Student: What are we starting from?

Tutor: The target is the primosomal protein N C-terminal domain-containing protein from Bacillaceae, possibly just one domain: MTLITVAHQEAPAAAKTAEKIAAYMRKQLSNEAVVLGPVASPIARLHDRYRYQCMIKYKREPNVTAALKAVIDRYQADAAHGGAAITVDTNPYMMM

The binder is a nanobody, numbered sequentially along its chain: EVQLVESGGGLVQAGGSLRLSCVASGISISNDLLAWYRQPPGNERDWVATIARSSTGYADSVKGRFTVSRDNAKNTLYLQMNSLEPEDTATYYCWDFDNDIWGQGTLVTVSS

Modelled complex:
């Protein structure tokens, strides 16, 4: 199971970015993988940032690591320049 | 006005090589997450390769044989395909994650 969290100072930007990532993951993974969300995080505003989350449930997806690395790489510098910040948790105990 | 155009497909014998190109117009792809997909006849579209700013990824079936790259000066994404097998026969598409656009596809046929 993998949790993807998208944070941004503006809620629409966080939501839009999370929606793009979810759609991308659906294209990268087989029909047996389930992409849930995006949904607003229960901790929606901390330090003036909004968070949206996607959960990916899968059993055997050899492409998942490459797909996640590409997204992290794409957004890696953006947070420092007012863009979305992406975090990935492969052992999510609770959705954040 | 904004489009991706693939080229370089064709007929090749098993063991051969091809280089596909995907030229973008109306947008810059220099910082985009880009991918190649392929659709074998009668099958669903499968992921082939992804390139981001500093990383690449490949499907297991093409690792070691295919190389994705880009030339930012030419606004072009490439797929170098070596050691081609009949199972590589498909229509190949490029896709731009950032703009959510697809090219029209270029057909690759690998004969035995």
């Amino acid at each position: 199971m993998t949790l993807i969290t998208v944070a941004h100072q503006e809620a629409p930007a966080a939501a839009k970015t999370a929606e793009k990532i979810a759609a991308y993951m659906r294209k990268q993974l087989s029909n047996e993988a389930v992409v849930l969300g995006p949904v607003a995080s229960p901790i929606a505003r901390l330090h003036d940032r909004y968070r949206y989350q996607c959960m990916i449930k899968y059993k055997r997806e050899p492409n998942v690591t490459a797909a996640l690395k590409a997204v992290i790489d794409r957004y890696q510098a953006d947070a420092a320049h007012g863009g979305a910040a992406i975090t990935v948790d492969t052992n999510p105990y609770m959705m954040m | 006005e904004v489009q991706l155009v693939e080229s370089g497909g064709g007929l090749v014998q098993a063991g051969g090589s091809l280089r596909l190109s995907c030229v973008a117009s109306g947008i810059s792809i220099s910082n985009d997450l880009l991918a190649w997909y392929r659709q074998p006849p009668g099958n669903e579209r499968d992921w082939v390769a992804t390139i981001a700013r500093s990383s690449t990824g490949y499907a297991d079936s093409v690792k070691g044989r295919f190389t994705v790259s880009r030339d930012n000066a030419k606004n072009t994404l490439y797929l170098q395909m070596n050691s081609l097998e009949p199972e590589d026969t498909a229509t190949y598409y490029c896709w731009d994650f950032d703009n959510d656009i697809w090219g029209q596809g270029t057909l690759v046929t690998v004969s035995s």

Student: Where do they meet?

Tutor: On a helical face of the target, spanning Lys20 to Gln28 and Asn63 to Ala77, which the nanobody covers with its three CDR loops and some framework. All structures and outcomes here come from prediction, so real binding may differ.

Student: The first step puts glutamine in place of the binder's Asn31 and alanine in place of Phe97. What happens?

Tutor: Predicted binding is greatly reduced, with no reliable pose. Phe97 in CDR3 lies against target Lys20, Ile21, Tyr24 and Tyr75, a patch alanine is probably too small to cover. The CDR1 mutation may contribute too.

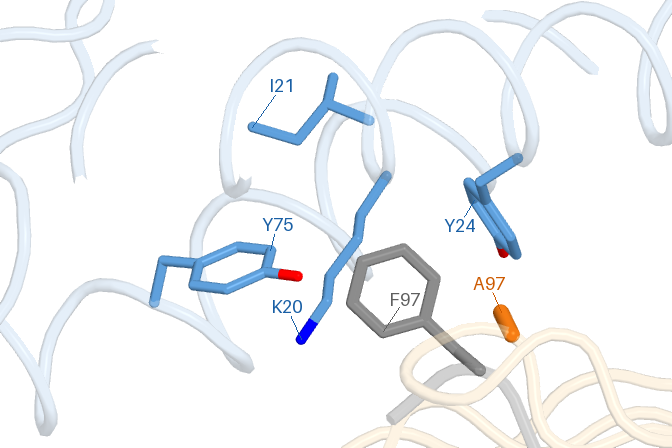
Alanine in place of Phe97 near target Lys20, Ile21, Tyr24 and Tyr75, with the old side chain gray, the new orange and the target's residues blue. Dashes in these pictures mark polar contacts in a single prediction; the description keeps to bonds found in a majority of the models.

Student: What about alanine in place of Asn31 and lysine in place of Ser54?

Tutor: Predicted binding is improved, making this the incumbent. Ala31 keeps the backbone hydrogen bond to target Arg74. Lys54 in CDR2 keeps its backbone bond to target Asp73 but loses serine's side-chain bond. Phe97 replaces Asp98 in packing against Arg74, and Asp100 gains a salt bridge to target Lys27. Those gains may explain it, though neither mutation can be credited alone.

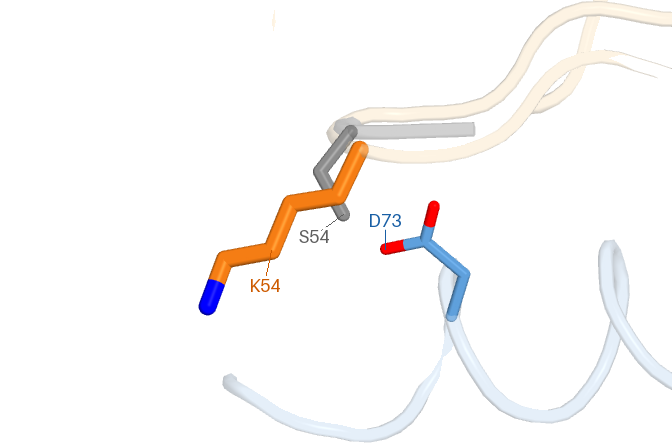
Lysine in place of Ser54, beside target Asp73.

Student: Valine in place of Leu33, with glutamate in place of Lys54?

Tutor: Predicted binding is sharply reduced, and the pose becomes uncertain. Leu33 in CDR1 nestles among target Tyr24, Ala70, Val71 and Arg74. Valine may not reach far enough, and glutamate could repel Asp73.

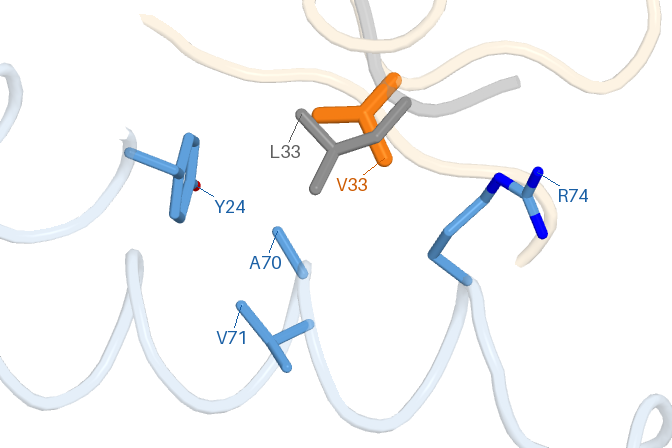
Valine in place of Leu33, near target Tyr24, Ala70, Val71 and Arg74.

Student: And valine in place of Leu33 with aspartate in place of Trp95?

Tutor: Again predicted binding is greatly reduced, without a dependable pose. Trp95 in CDR3 rests on target Tyr24 and Lys27. Shrinking both residues presumably strips much of Tyr24's nonpolar cover.

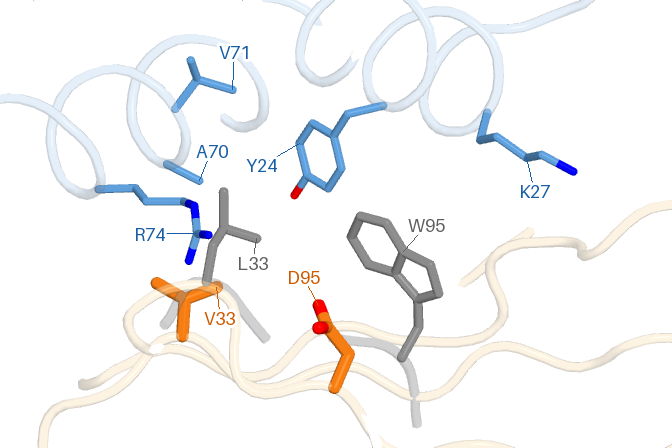
Valine in place of Leu33 and aspartate in place of Trp95, with target Tyr24, Lys27, Ala70, Val71 and Arg74.

Student: Isoleucine in place of Thr50 and serine in place of Asp98?

Tutor: Predicted binding is much reduced, and no clear pose emerges. Thr50 in CDR2 only grazes target Tyr24, Gln28 and Ala70. Asp98 in CDR3 forms a salt bridge with Arg74, which neutral serine cannot make, so that is one plausible cost.

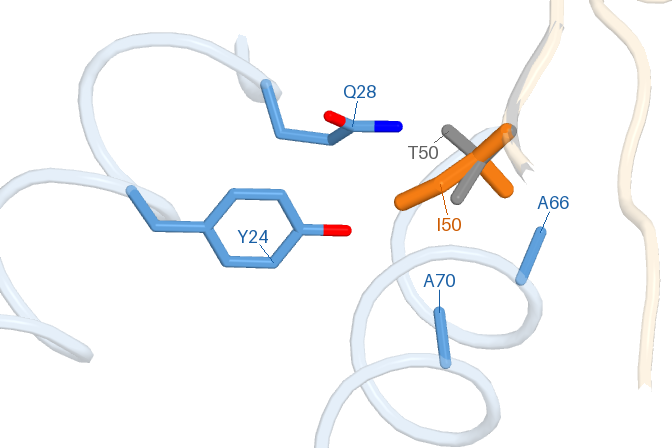
Isoleucine in place of Thr50, laid onto the earlier pose, with target Tyr24, Gln28, Ala66 and Ala70.

Student: How about tyrosine in place of Phe97 and glycine in place of Asp98?

Tutor: Predicted binding is heavily reduced. Tyrosine adds hydrogen bonds to target Lys20 and Tyr75 but leaves Ile21, while glycine forfeits the Arg74 salt bridge. Ala31 also loses its bond to Arg74, and Leu33 its contact with Val71. The new bonds apparently cannot compensate.

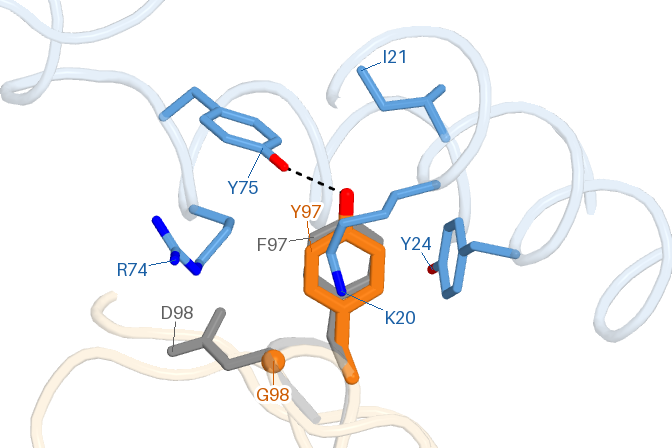
Tyrosine in place of Phe97 and glycine in place of Asp98, with target Lys20, Ile21, Tyr24, Arg74 and Tyr75.

Student: Histidine in place of Thr50, plus leucine in place of Phe97?

Tutor: That leaves predicted binding greatly reduced. Histidine settles against target Ala66 and Ala70, but leucine retains only Tyr24 of the ring's partners, suggesting that greasiness alone is insufficient. The binder's Arg53 gains a salt bridge to target Asp78 while approaching the like-charged Arg74.

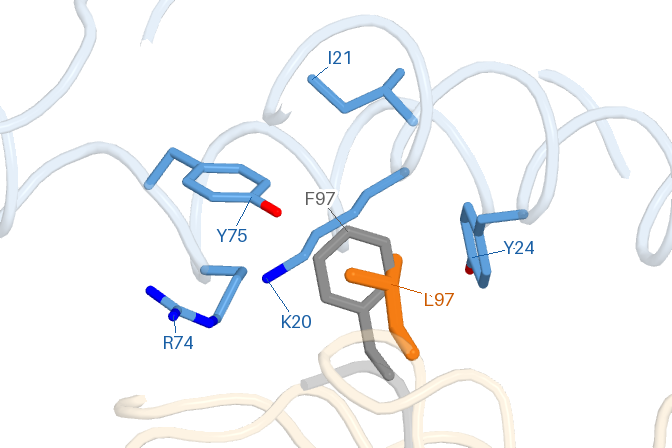
Leucine in place of Phe97, with target Lys20, Ile21, Tyr24, Arg74 and Tyr75.

Student: Aspartate in place of Ala31 and asparagine in place of Asp32?

Tutor: Predicted binding is reduced. Despite its complementary charge, Asp31 merely brushes target Arg74, and the backbone bond disappears. Position 32 stays peripheral, while Asp98 takes over from Phe97 in packing on Arg74.

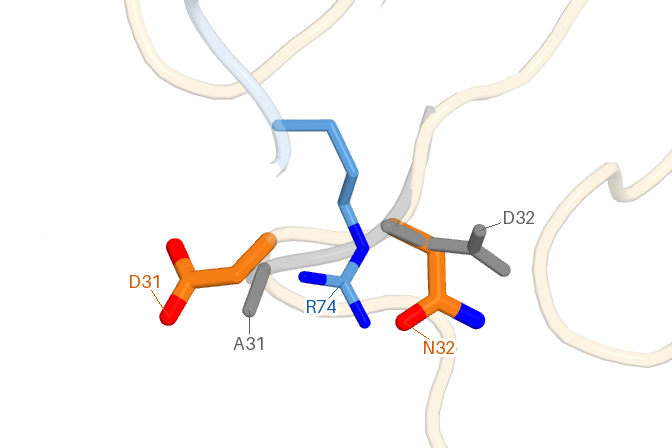
Aspartate in place of Ala31 and asparagine in place of Asp32, beside target Arg74.

Student: Valine in place of both Ala52 and Phe97?

Tutor: Predicted binding is severely reduced, with no trustworthy pose. Ala52 in CDR2 sits against target Ala70 and Asp73, where branching may crowd it. At 97, valine probably underfills the ring's space.

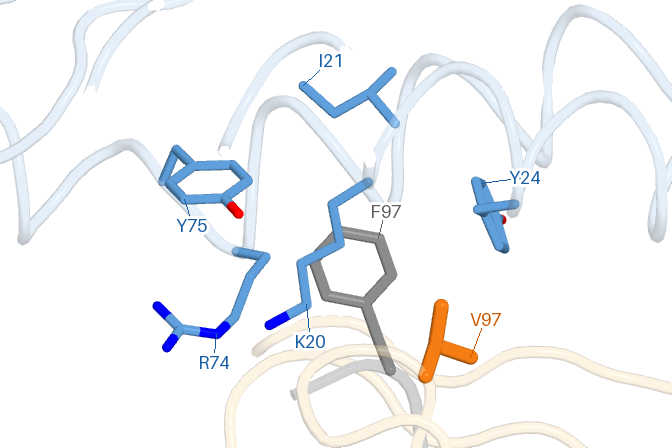
Valine in place of Phe97, laid onto the earlier pose, with target Lys20, Ile21, Tyr24, Arg74 and Tyr75.

Student: Glutamate in place of Asp32 and methionine in place of Phe97?

Tutor: Here too, predicted binding is greatly reduced. Glu32 remains marginal. Methionine keeps most of the ring's contacts but misses target Arg74, and Asp98 loses its backbone bond to Lys20. A rigid ring may brace this loop better.

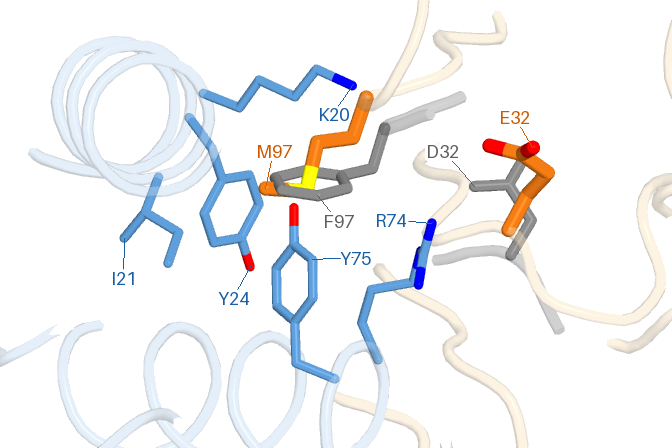
Methionine in place of Phe97 and glutamate in place of Asp32, with target Lys20, Ile21, Tyr24, Arg74 and Tyr75.

Student: Tyrosine in place of Asp32, with glycine in place of Leu33?

Tutor: Predicted binding is sharply reduced, and the placement is unreliable. Glycine removes the side chain bridging target Tyr24 and Val71, likely leaving a cavity. Tyrosine's share is unclear.

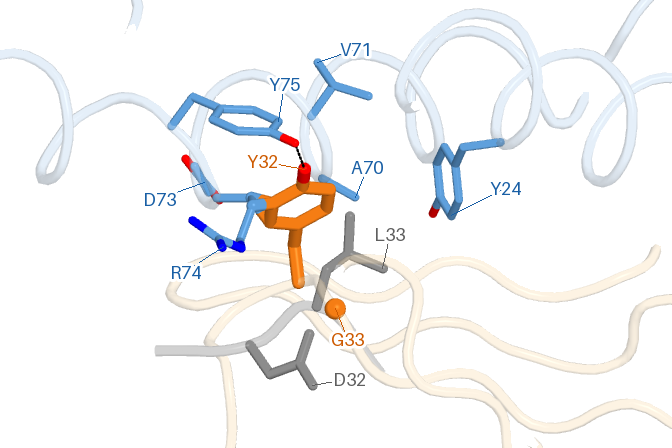
Glycine in place of Leu33 and tyrosine in place of Asp32, with target Tyr24, Ala70, Val71, Asp73, Arg74 and Tyr75.

Student: Isoleucine in place of Leu33 and tryptophan in place of Phe97?

Tutor: Predicted binding is much reduced. Isoleucine misses target Val71, tryptophan misses Ile21 and Arg74, and framework Trp47 stops packing on target Gln28. Shape seems to matter even when the chemistry is similar.

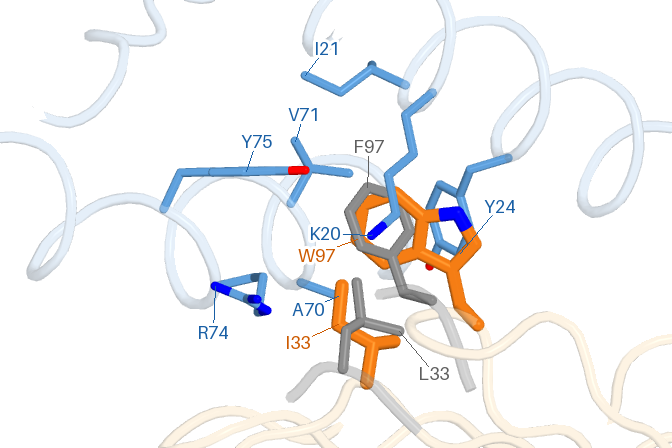
Tryptophan in place of Phe97 and isoleucine in place of Leu33, with target Lys20, Ile21, Tyr24, Ala70, Val71, Arg74 and Tyr75.

Student: Asparagine in place of Asp32 and tyrosine in place of Arg53?

Tutor: The pair leaves predicted binding reduced. Tyr53 in CDR2 preserves the backbone bond to target Asp73, but Phe97 comes off Arg74 and Asp100 loses its bridge to Lys27. Both steps with Asn32 show that Phe97 shift, hinting at an indirect role for Asp32.

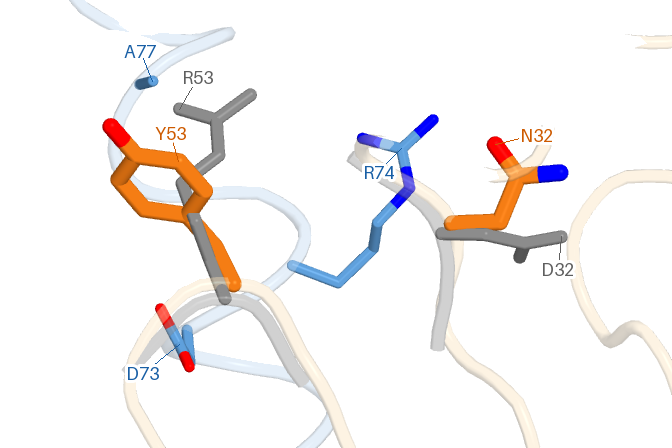
Tyrosine in place of Arg53 and asparagine in place of Asp32, with target Asp73, Arg74 and Ala77.

Student: Lysine in place of Ala52 and aspartate in place of Asn99?

Tutor: Predicted binding is greatly reduced, with no settled pose. Asn99 in CDR3 has no lasting target contact, so suspicion falls on fitting a long lysine into alanine's space against target Ala70 and Asp73.

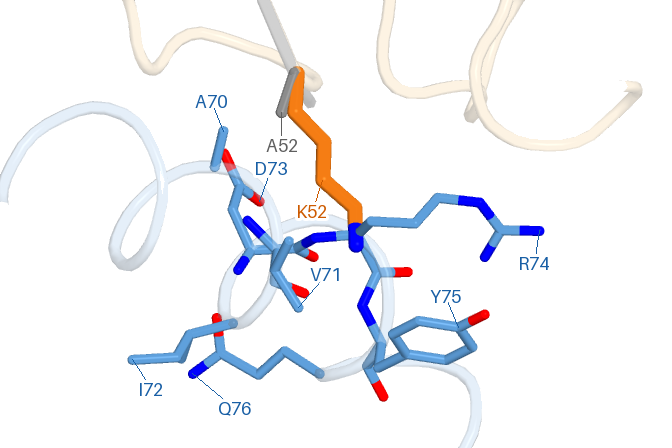
Lysine in place of Ala52, laid onto the earlier pose, with target Ala70 through Gln76.

Student: Glutamine in place of Asp98 and phenylalanine in place of Asp100?

Tutor: Predicted binding is heavily reduced, and the pose is doubtful. Neither replacement can sustain CDR3's salt bridges to target Arg74 and Lys27, a likely reason.

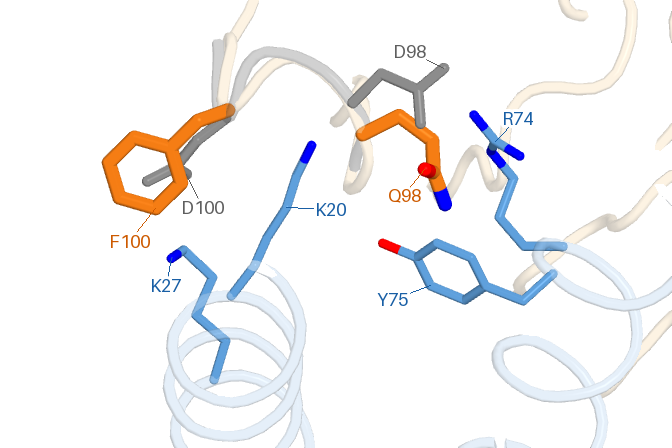
Glutamine in place of Asp98 and phenylalanine in place of Asp100, laid onto the earlier pose, with target Lys20, Lys27, Arg74 and Tyr75.

Student: What if lysine in place of Ala52 accompanies glutamine in place of Asp98?

Tutor: Predicted binding is again greatly reduced, without a credible pose. Possible crowding near target Ala70 comes with losing the charge that pairs with Arg74, and their effects cannot be separated.

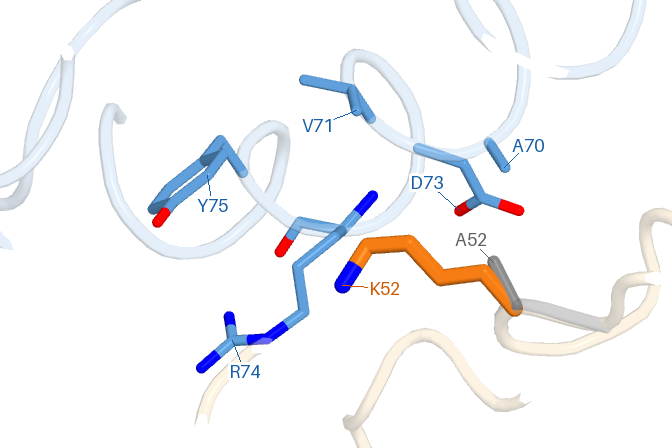
Lysine in place of Ala52, laid onto the earlier pose, with target Ala70, Val71, Asp73, Arg74 and Tyr75.

Student: Lysine in place of Ser55 and glutamate in place of Asp100?

Tutor: Predicted binding is severely reduced, leaving no convincing pose. Ser55 in CDR2 bonds to target Asp73 through both backbone and hydroxyl, and touches Lys69. Lysine lacks that hydroxyl and might repel Lys69. Glutamate keeps the charge at 100 but changes its reach.

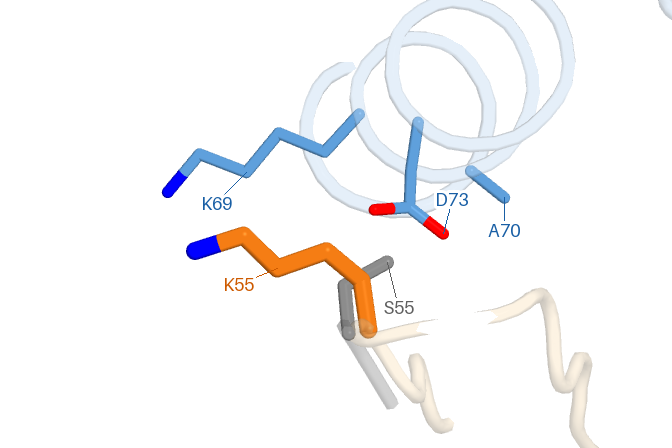
Lysine in place of Ser55, with target Lys69, Ala70 and Asp73.

Student: Serine in place of Ala35 and leucine in place of Tyr58?

Tutor: Predicted binding is improved, and this becomes the incumbent. Neither original residue holds a steady target contact. Ser35 in CDR1 now skims target Tyr24 and Gln28, while Leu58 in CDR2 stays clear. Framework Asp60 gains contact with target Pro62, but Tyr37 loses its bond to Gln28 and Ser55 leaves Lys69. These contacts do not readily explain the improvement.

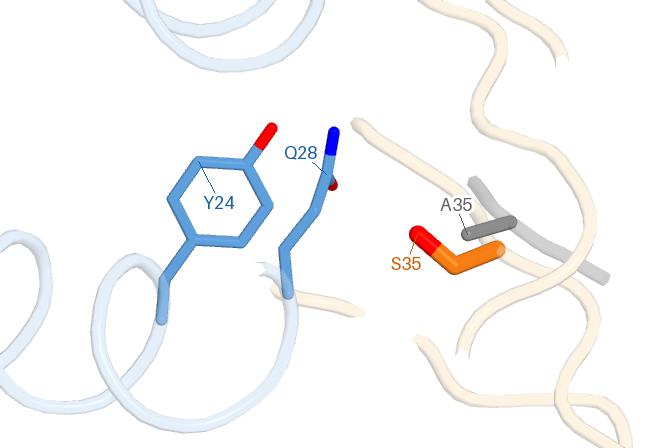
Serine in place of Ala35, near target Tyr24 and Gln28.

Student: Which design is best overall?

Tutor: That one, carrying Ala31, Ser35, Lys54 and Leu58. Its predicted binding is greatly improved over the start, and its interface is modelled with confidence: EVQLVESGGGLVQAGGSLRLSCVASGISISADLLSWYRQPPGNERDWVATIARKSTGLADSVKGRFTVSRDNAKNTLYLQMNSLEPEDTATYYCWDFDNDIWGQGTLVTVSS

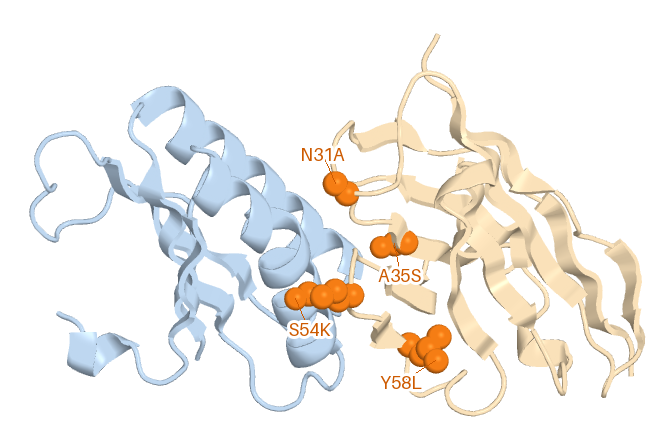
The final complex, with the target pale blue, the binder pale orange and side chains differing from the start as orange spheres.

Student: So what does this target want?

Tutor: The predictions favor a shaped nonpolar core: binder Leu33 against target Tyr24, Ala70 and Val71, Phe97 spanning Ile21, Tyr24, Arg74 and Tyr75, and Trp95 on Tyr24 and Lys27. Around it, they favor aspartates at binder positions 98 and 100 for target Arg74 and Lys27, a small residue at 52, and Ser55 with the CDR2 backbone bonding to Asp73. The binder's Trp47 and Thr50 supply hydrogen bonds to target Gln28.

They disfavor shrinking or reshaping the core, neutralizing those aspartates, and adding bulk at 52 or 55. Because the mutations come in pairs, each individual preference remains an inference.